# Reading the interface between a minibinder and a PorT family protein

A tyrosine on a loop of the target offers a binder an aromatic ring to lean against, along with hydroxyl and backbone groups for hydrogen bonding. The target is a PorT family protein from Chitinophagaceae, and the binder is a 77-residue miniprotein that meets it with two helices. All structures and outcomes here are computed, and none is measured.

Target sequence: MKKTLFIALAAAASFAVHAQNVDFGLKGGLNLASWTTNSNGAGYQNRLAYHVGGLAQINLTPQIAVQPEVVYSSQGTKYTLGSNEHSLALNYINIPVMVQAKIGSGVYAEAGPQIGFLTSVSDKINSTETNYFTTQDFKNTDVALGFGLGFQGSSGIGVDARYNLGLTNINNAGSNDIKNNVLQIGLFLKLNGTRSRR

Starting binder sequence: SPEIDAIIARSMEVYAMHFAAYKEELEEIKRRKEEEGDEKADDDEKDLAQRFQFLRIFNIHKLKRQVAAARAREAAQ

Predicted structure:
Amino acid sequence: MKKTLFIALAAAASFAVHAQNVDFGLKGGLNLASWTTNSNGAGYQNRLAYHVGGLAQINLTPQIAVQPEVVYSSQGTKYTLGSNEHSLALNYINIPVMVQAKIGSGVYAEAGPQIGFLTSVSDKINSTETNYFTTQDFKNTDVALGFGLGFQGSSGIGVDARYNLGLTNINNAGSNDIKNNVLQIGLFLKLNGTRSRR
Amino acid sequence: SPEIDAIIARSMEVYAMHFAAYKEELEEIKRRKEEEGDEKADDDEKDLAQRFQFLRIFNIHKLKRQVAAARAREAAQ
């Protein structure tokens, strides 16, 4: 009993110390989302969409950080058939864990894994909802690998460009592989304001 | 069974819609090649065929999955 309480107090104190090295922030921006398949020349087009989320940058050294995020991300693809434009939105809650390396002058590179959870599917032809594709047609989880570059200014506002390369098949309707690919370009704001502590 | 018949009918309706759109675009591609000398028409025709093939294959696999689920529900009763 007393040993368990002491361990719990020591864990809480360690977490509080690490929280002092954490910068919280918000992010949001644009997605260019598409699918790839195991078939050549499938003709999928980029669907313009958005992402919005929160981040926690854990500064391990002056040069290296680990940044878990929780991001609502609209993905999917566009394609045309005849005179009809098909727009297929697959919406996810993504949890990327990015390793960031500072290159200099506010510039950083990043890479890391991401797991996504499908929340909804929207299927439109010429802006009219059709309900042909549903959440049951796709797997609930999506695994990706992210690579990116960014810049954080002295005010705590920055820009980030990240490519999320889908690694897992999201098709639940058959044997054809479908993978999400998303180019994300956006802004972030660190809430702690690290500039004043130089 | 009536549930399975409805699933098949909807699948056939979706196929017919996709095929009609495919034919429409194919006729326009062939018109551009013949009347305007469009150099990209052969590439456009290949891309169109691949988009339609994906939808056809997806529709078939979705049909099979829906029928299997309906049969499993009937067997459990």

That tyrosine is target Y132. Each candidate is made from and compared with the working design, the best so far, which at first is the starting binder. Edited positions always belong to the binder.

## 1. Positions 10 and 51

What follows from R to T at position 10 with R to N at position 51? Binder R10 grazes target N131, while R51 rests against target G43 and T80 and hydrogen-bonds to the T80 backbone.

Prediction: Predicted binding is weaker, and the candidate cannot be placed reliably. Asparagine may be too short to reach T80, though the edits cannot be judged separately. Neither is kept.

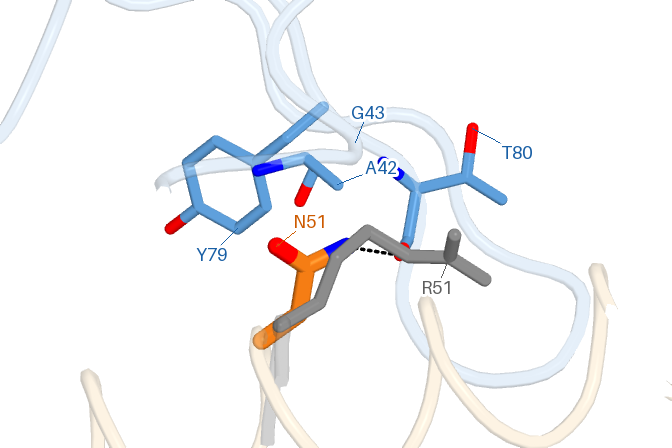
R to N at position 51, with the old side chain gray, the new one orange, and target A42, G43, Y79 and T80 blue. Each close-up shows one of several predicted models, with close polar atoms joined by dashes; the text goes by what most predictions agree on, which may be fewer bonds.

## 2. Position 58

Binder F58, on helix 2, sits against target Y132, F133, D137 and A173. What does F to K at position 58 do?

Prediction: The edit is predicted to impair binding, so F58 stays. No trustworthy complex emerges. In this sequence, lysine may not make up for the lost ring contacts.

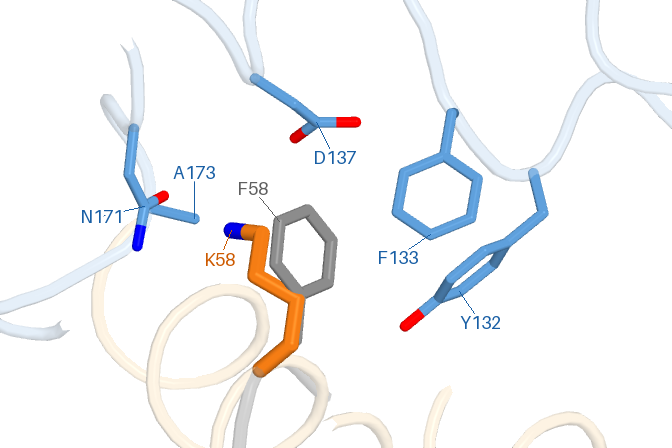
F to K at position 58, laid onto the earlier pose beside target Y132, F133, D137 and A173.

## 3. Position 54

Binder F54 nestles against target Y44 and I178. How does F to M at position 54 fare?

Prediction: Binding is predicted to weaken, and F54 remains. The candidate's placement is uncertain. Methionine is also hydrophobic, which suggests that this spot prefers a broad, rigid ring to a flexible chain.

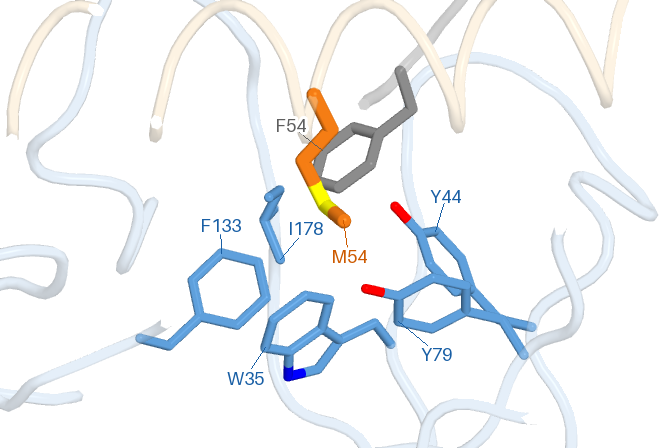
F to M at position 54, among target W35, Y44, Y79, F133 and I178.

## 4. Position 52

Binder F52 only brushes target L81. What comes of F to I at position 52?

Prediction: This edit is predicted to weaken binding and is dropped. There is no dependable pose, and the faint original contact explains little. Isoleucine branches close to the backbone and may suit helix 2 less well.

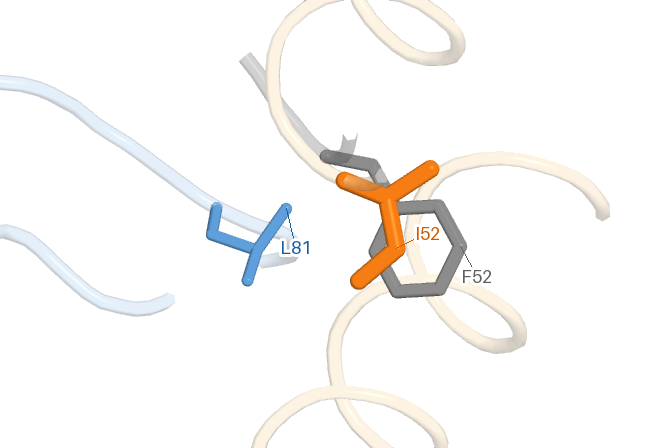
F to I at position 52, near target L81.

## 5. Position 43

Binder D43, on helix 2, has no lasting contact with the target. What is the effect of D to K at position 43?

Prediction: Predicted binding is stronger, and K43 enters the working design. The lysine merely skims target N40, but binder D47 now meets target A42, and binder R51 gains a hydrogen bond to the A42 backbone and contact with target Y79. Reversing the charge may act indirectly, settling this stretch of helix against the target loop.

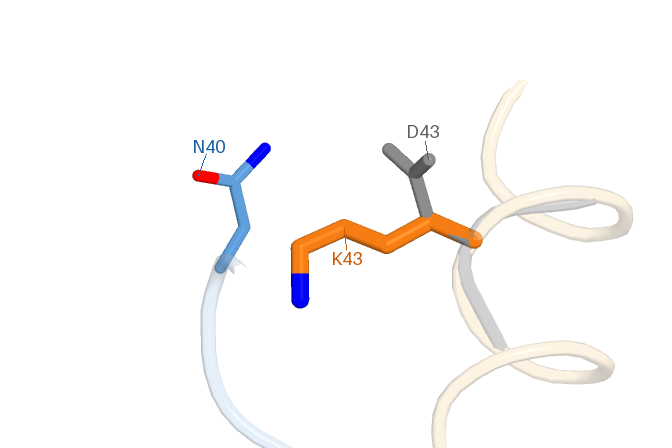
D to K at position 43 near target N40, with the old binder laid onto the new pose.

## 6. Positions 59 and 61

Binder N59 lightly touches target Y132, and H61 lies against target A173. What happens with N to F at position 59 and H to Y at position 61?

Prediction: The pair is predicted to impair binding and is set aside. F59 leans on Y132, and Y61 covers target A173 and G174, but the contacts just gained by binder D47 and R51 disappear. The larger rings may shift the helix at the expense of its other end.

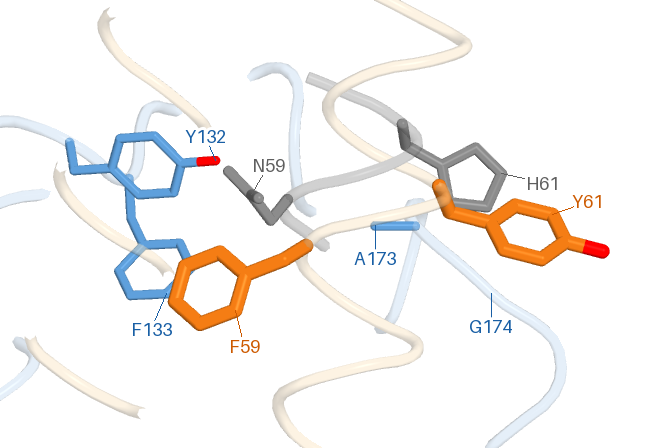
N to F at position 59 and H to Y at position 61, with target Y132, F133, A173 and G174.

## 7. Positions 43 and 55

How does the design respond to K to I at position 43 with L to G at position 55? Binder K43 grazes target N40, and L55 presses against target F133.

Prediction: Predicted binding is far weaker, so both edits are discarded. No reliable arrangement results. Glycine removes a hydrophobic side chain and tends to destabilize helices, a plausible cause, although losing K43 may contribute.

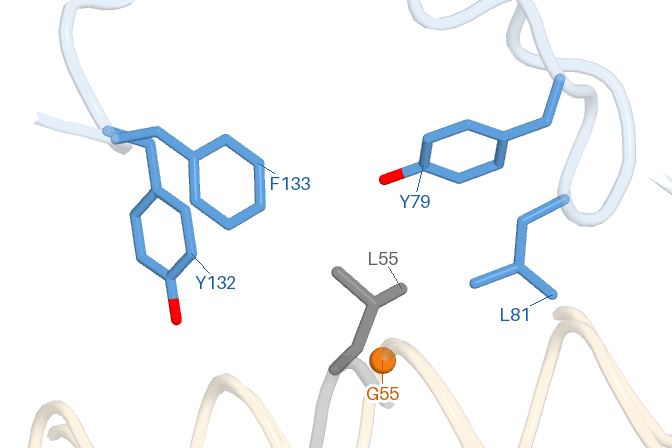
L to G at position 55, with target Y79, L81, Y132 and F133.

## 8. Positions 25 and 65

Binder E25, on helix 1, hydrogen-bonds to the backbone of target G82, while R65, on helix 2, forms a salt bridge with target D137. What results from E to L at position 25 and R to L at position 65?

Prediction: Together they are predicted to weaken binding greatly, and the working design stands. The pose is unresolved. Leucine's side chain can supply neither polar interaction, so either loss could be responsible.

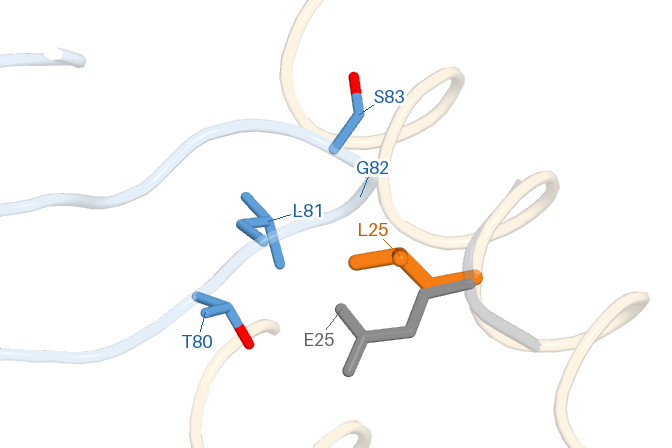
E to L at position 25, laid onto the earlier pose beside target T80, L81, G82 and S83.

## 9. Position 58

In the working design, which now carries K43, binder F58 contacts target Y132, F133 and D137. What does F to K at position 58 do here?

Prediction: It is predicted to improve binding, and K58 is carried forward. The lysine lies along F133 and D137 and hydrogen-bonds to target N171, N172 and the D137 backbone. Its carbon chain probably replaces some ring packing while its amine finds polar partners. Candidate 2 makes the same edit without K43 and has the opposite outcome, so an edit's value can depend on the surrounding sequence.

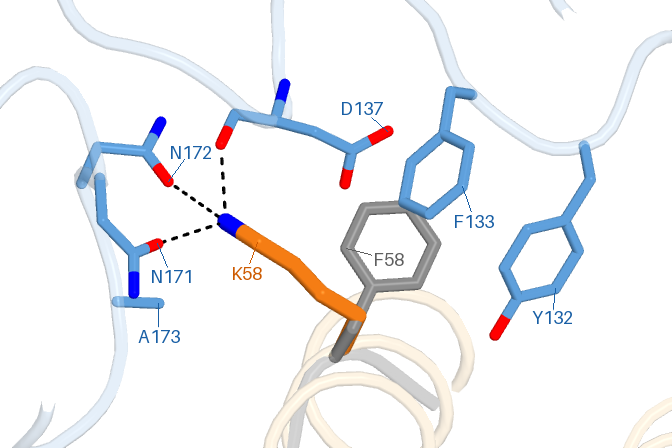
F to K at position 58, among target F133, D137, N171 and N172.

## 10. Position 24

Binder E24, on helix 1, makes only glancing contact with target G82 and S83. What follows from E to M at position 24?

Prediction: Predicted binding is much weaker, and E24 is retained. The candidate has no credible placement. Such light contacts do not explain so large an effect, though this edge position may favor a charged side chain.

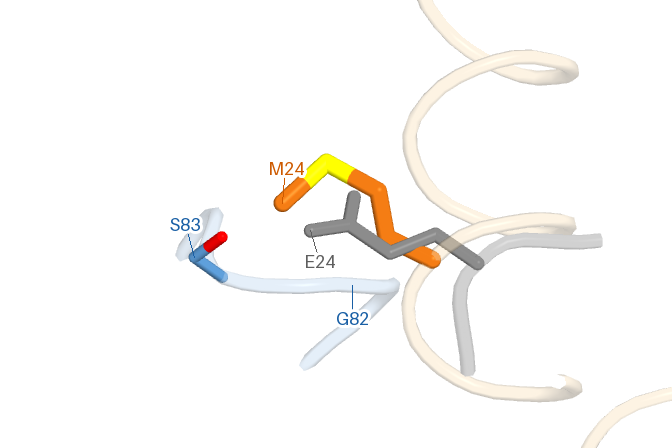
E to M at position 24, beside target G82 and S83.

## 11. Positions 47 and 62

Binder D47 touches target A42, while K62 lies along target Y132 and hydrogen-bonds to its backbone. How do D to N at position 47 and K to F at position 62 fare?

Prediction: They are predicted to impair binding severely, and neither is kept. N47 and F62 still touch the same partners, but the bond to the Y132 backbone is gone, as is the one from binder K58 to target N172. Phenylalanine's lack of a side-chain donor may matter, as may the lost charge at position 47.

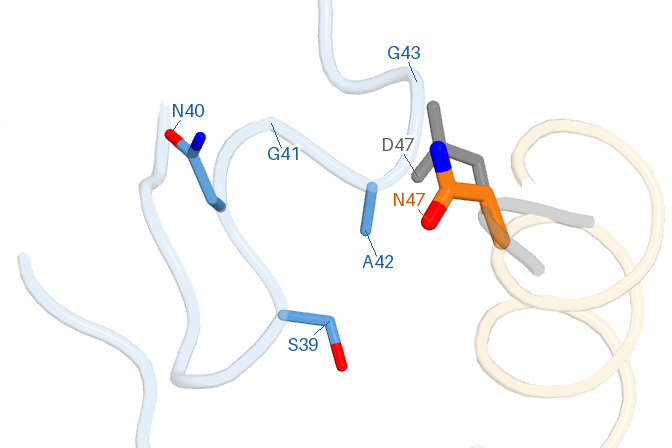
D to N at position 47, beside the target loop from S39 to G43.

## 12. Position 57

Binder I57 rests on target G174. What is the effect of I to E at position 57?

Prediction: The edit is predicted to strengthen binding, so E57 joins the working design. It keeps the G174 contact and hydrogen-bonds to the side chain and backbone of target S175. A carboxylate probably suits this polar loop better than a hydrocarbon does. Binder K58 also rearranges, trading its earlier hydrogen bonds for a salt bridge with target D137 and a bond to the backbone of target Y132.

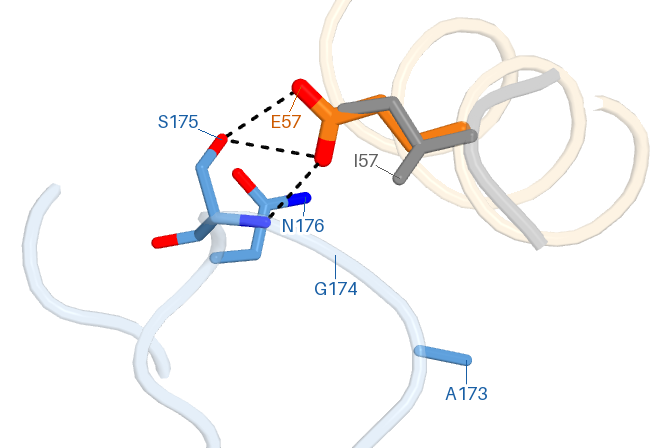
I to E at position 57, with target A173, G174, S175 and N176.

## 13. Positions 50 and 58

What comes of Q to N at position 50 with K to M at position 58? Binder Q50 hydrogen-bonds to target S39 and touches A42. Binder K58 sits among target Y132, F133, D137 and A173, pairing its charge with D137.

Prediction: Predicted binding is stronger, and both edits are adopted. N50 keeps those partners and adds a hydrogen bond to the backbone of target G41. M58 gives up the salt bridge but stays against F133, D137 and A173, while binder N59 hydrogen-bonds to Y132. The shorter amide may fit its loop better, and methionine may suit F133, but neither edit can take sole credit.

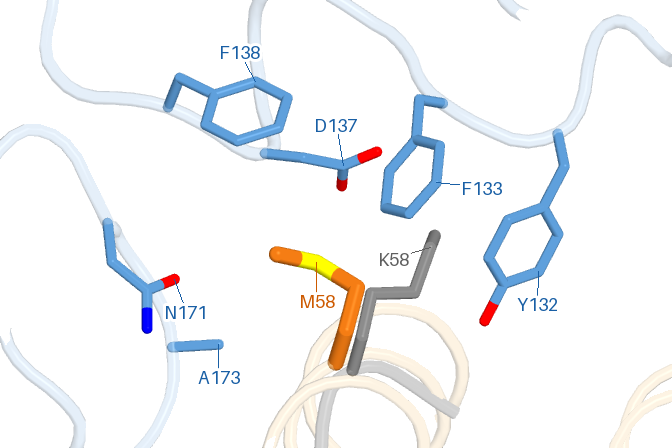
K to M at position 58, among target Y132, F133, D137 and A173.

## 14. Positions 48 and 59

Binder L48 just reaches target L81, and N59 hydrogen-bonds to target Y132. What happens with L to A at position 48 and N to R at position 59?

Prediction: Binding is predicted to weaken, leaving the working design unchanged. A48 has no steady partner, R59 only brushes Y132, and binder N50 loses its bond to target S39. As in candidate 6, a bulky residue may fit position 59 poorly, though both candidates carry another edit.

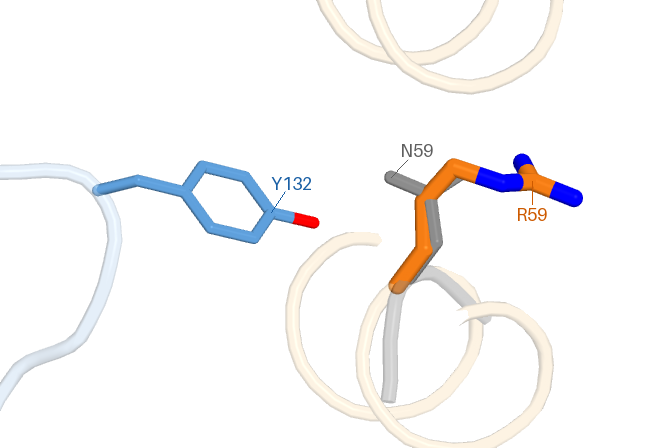
N to R at position 59, beside target Y132.

## 15. Position 48

With binder L48 again at the fringe of target L81, what does L to Q at position 48 do?

Prediction: It is predicted to impair binding, so L48 stays. Q48 contacts L81 and hydrogen-bonds to the backbone of target T80 and G82, but binder A21 and E25 lose their bonds to G82. Glutamine may compete with helix 1 for this loop, so new hydrogen bonds need not bring a net gain.

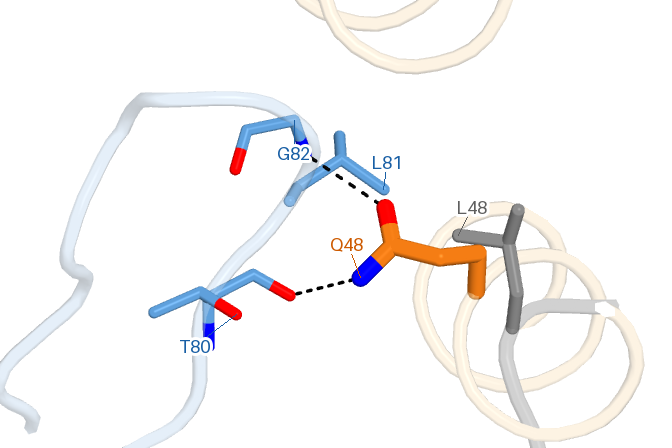
L to Q at position 48, with target T80, L81 and G82.

## 16. Position 25

Binder E25 hydrogen-bonds to the backbone of target G82. How does E to K at position 25 fare?

Prediction: Predicted binding is weaker, and E25 remains. K25 scarcely meets G82, and binder N59 loses its bond to target Y132. Like leucine in candidate 8, lysine has no side-chain acceptor for a backbone NH, which is the likely difficulty.

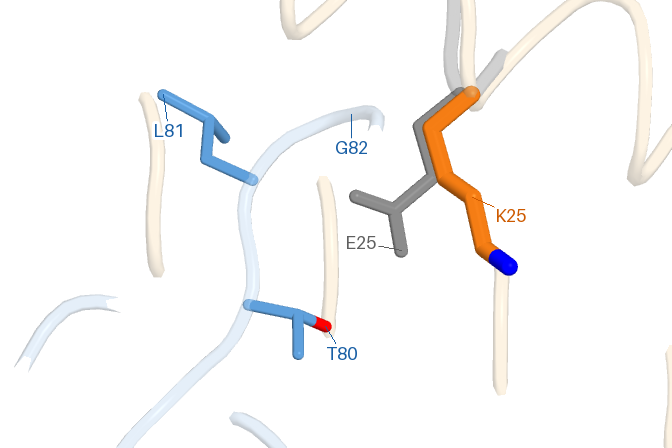
E to K at position 25, with target T80, L81 and G82.

## What this target wants

The best design overall is candidate 13, carrying K43, N50, E57 and M58. Its predicted binding is far stronger than the starting binder's, and its interface is modelled with confidence.

Final binder sequence: SPEIDAIIARSMEVYAMHFAAYKEELEEIKRRKEEEGDEKADKDEKDLANRFQFLREMNIHKLKRQVAAARAREAAQ

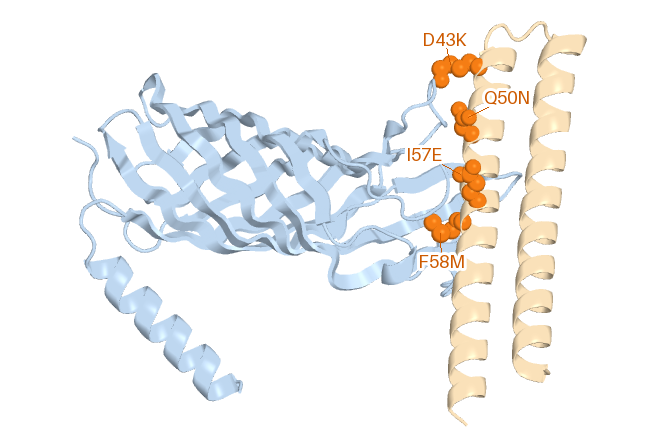
The whole final complex, with the target pale blue, the binder pale orange, and side chains that differ from the start as orange spheres.

The predictions favor a hydrophobic center on helix 2. An aromatic ring at binder position 54 meets target W35, F133 and I178, and leucine at 55 meets target Y79 and L81. Position 58 suits a long, flexible side chain against target F133 and D137, though lysine is favored there only once K43 is present.

Around that center, they favor polar side chains matched to the target's loops: glutamate at 25 for G82, aspartate at 47 for A42, and glutamate at 57 for S175. Short amides at 50 and 59 serve target S39 and Y132, respectively, while basic residues at 62 and 65 face target D137. Binder E24, K43, L48 and F52 are preferred to the alternatives tried despite little direct contact.

The predictions argue against replacing the polar rim with hydrophobic residues at 24, 25, 62 or 65, putting glycine at 55, or enlarging 59, although much of that evidence comes from paired edits. They also disfavor new hydrogen bonds that cost helix 1 its hold on target G82.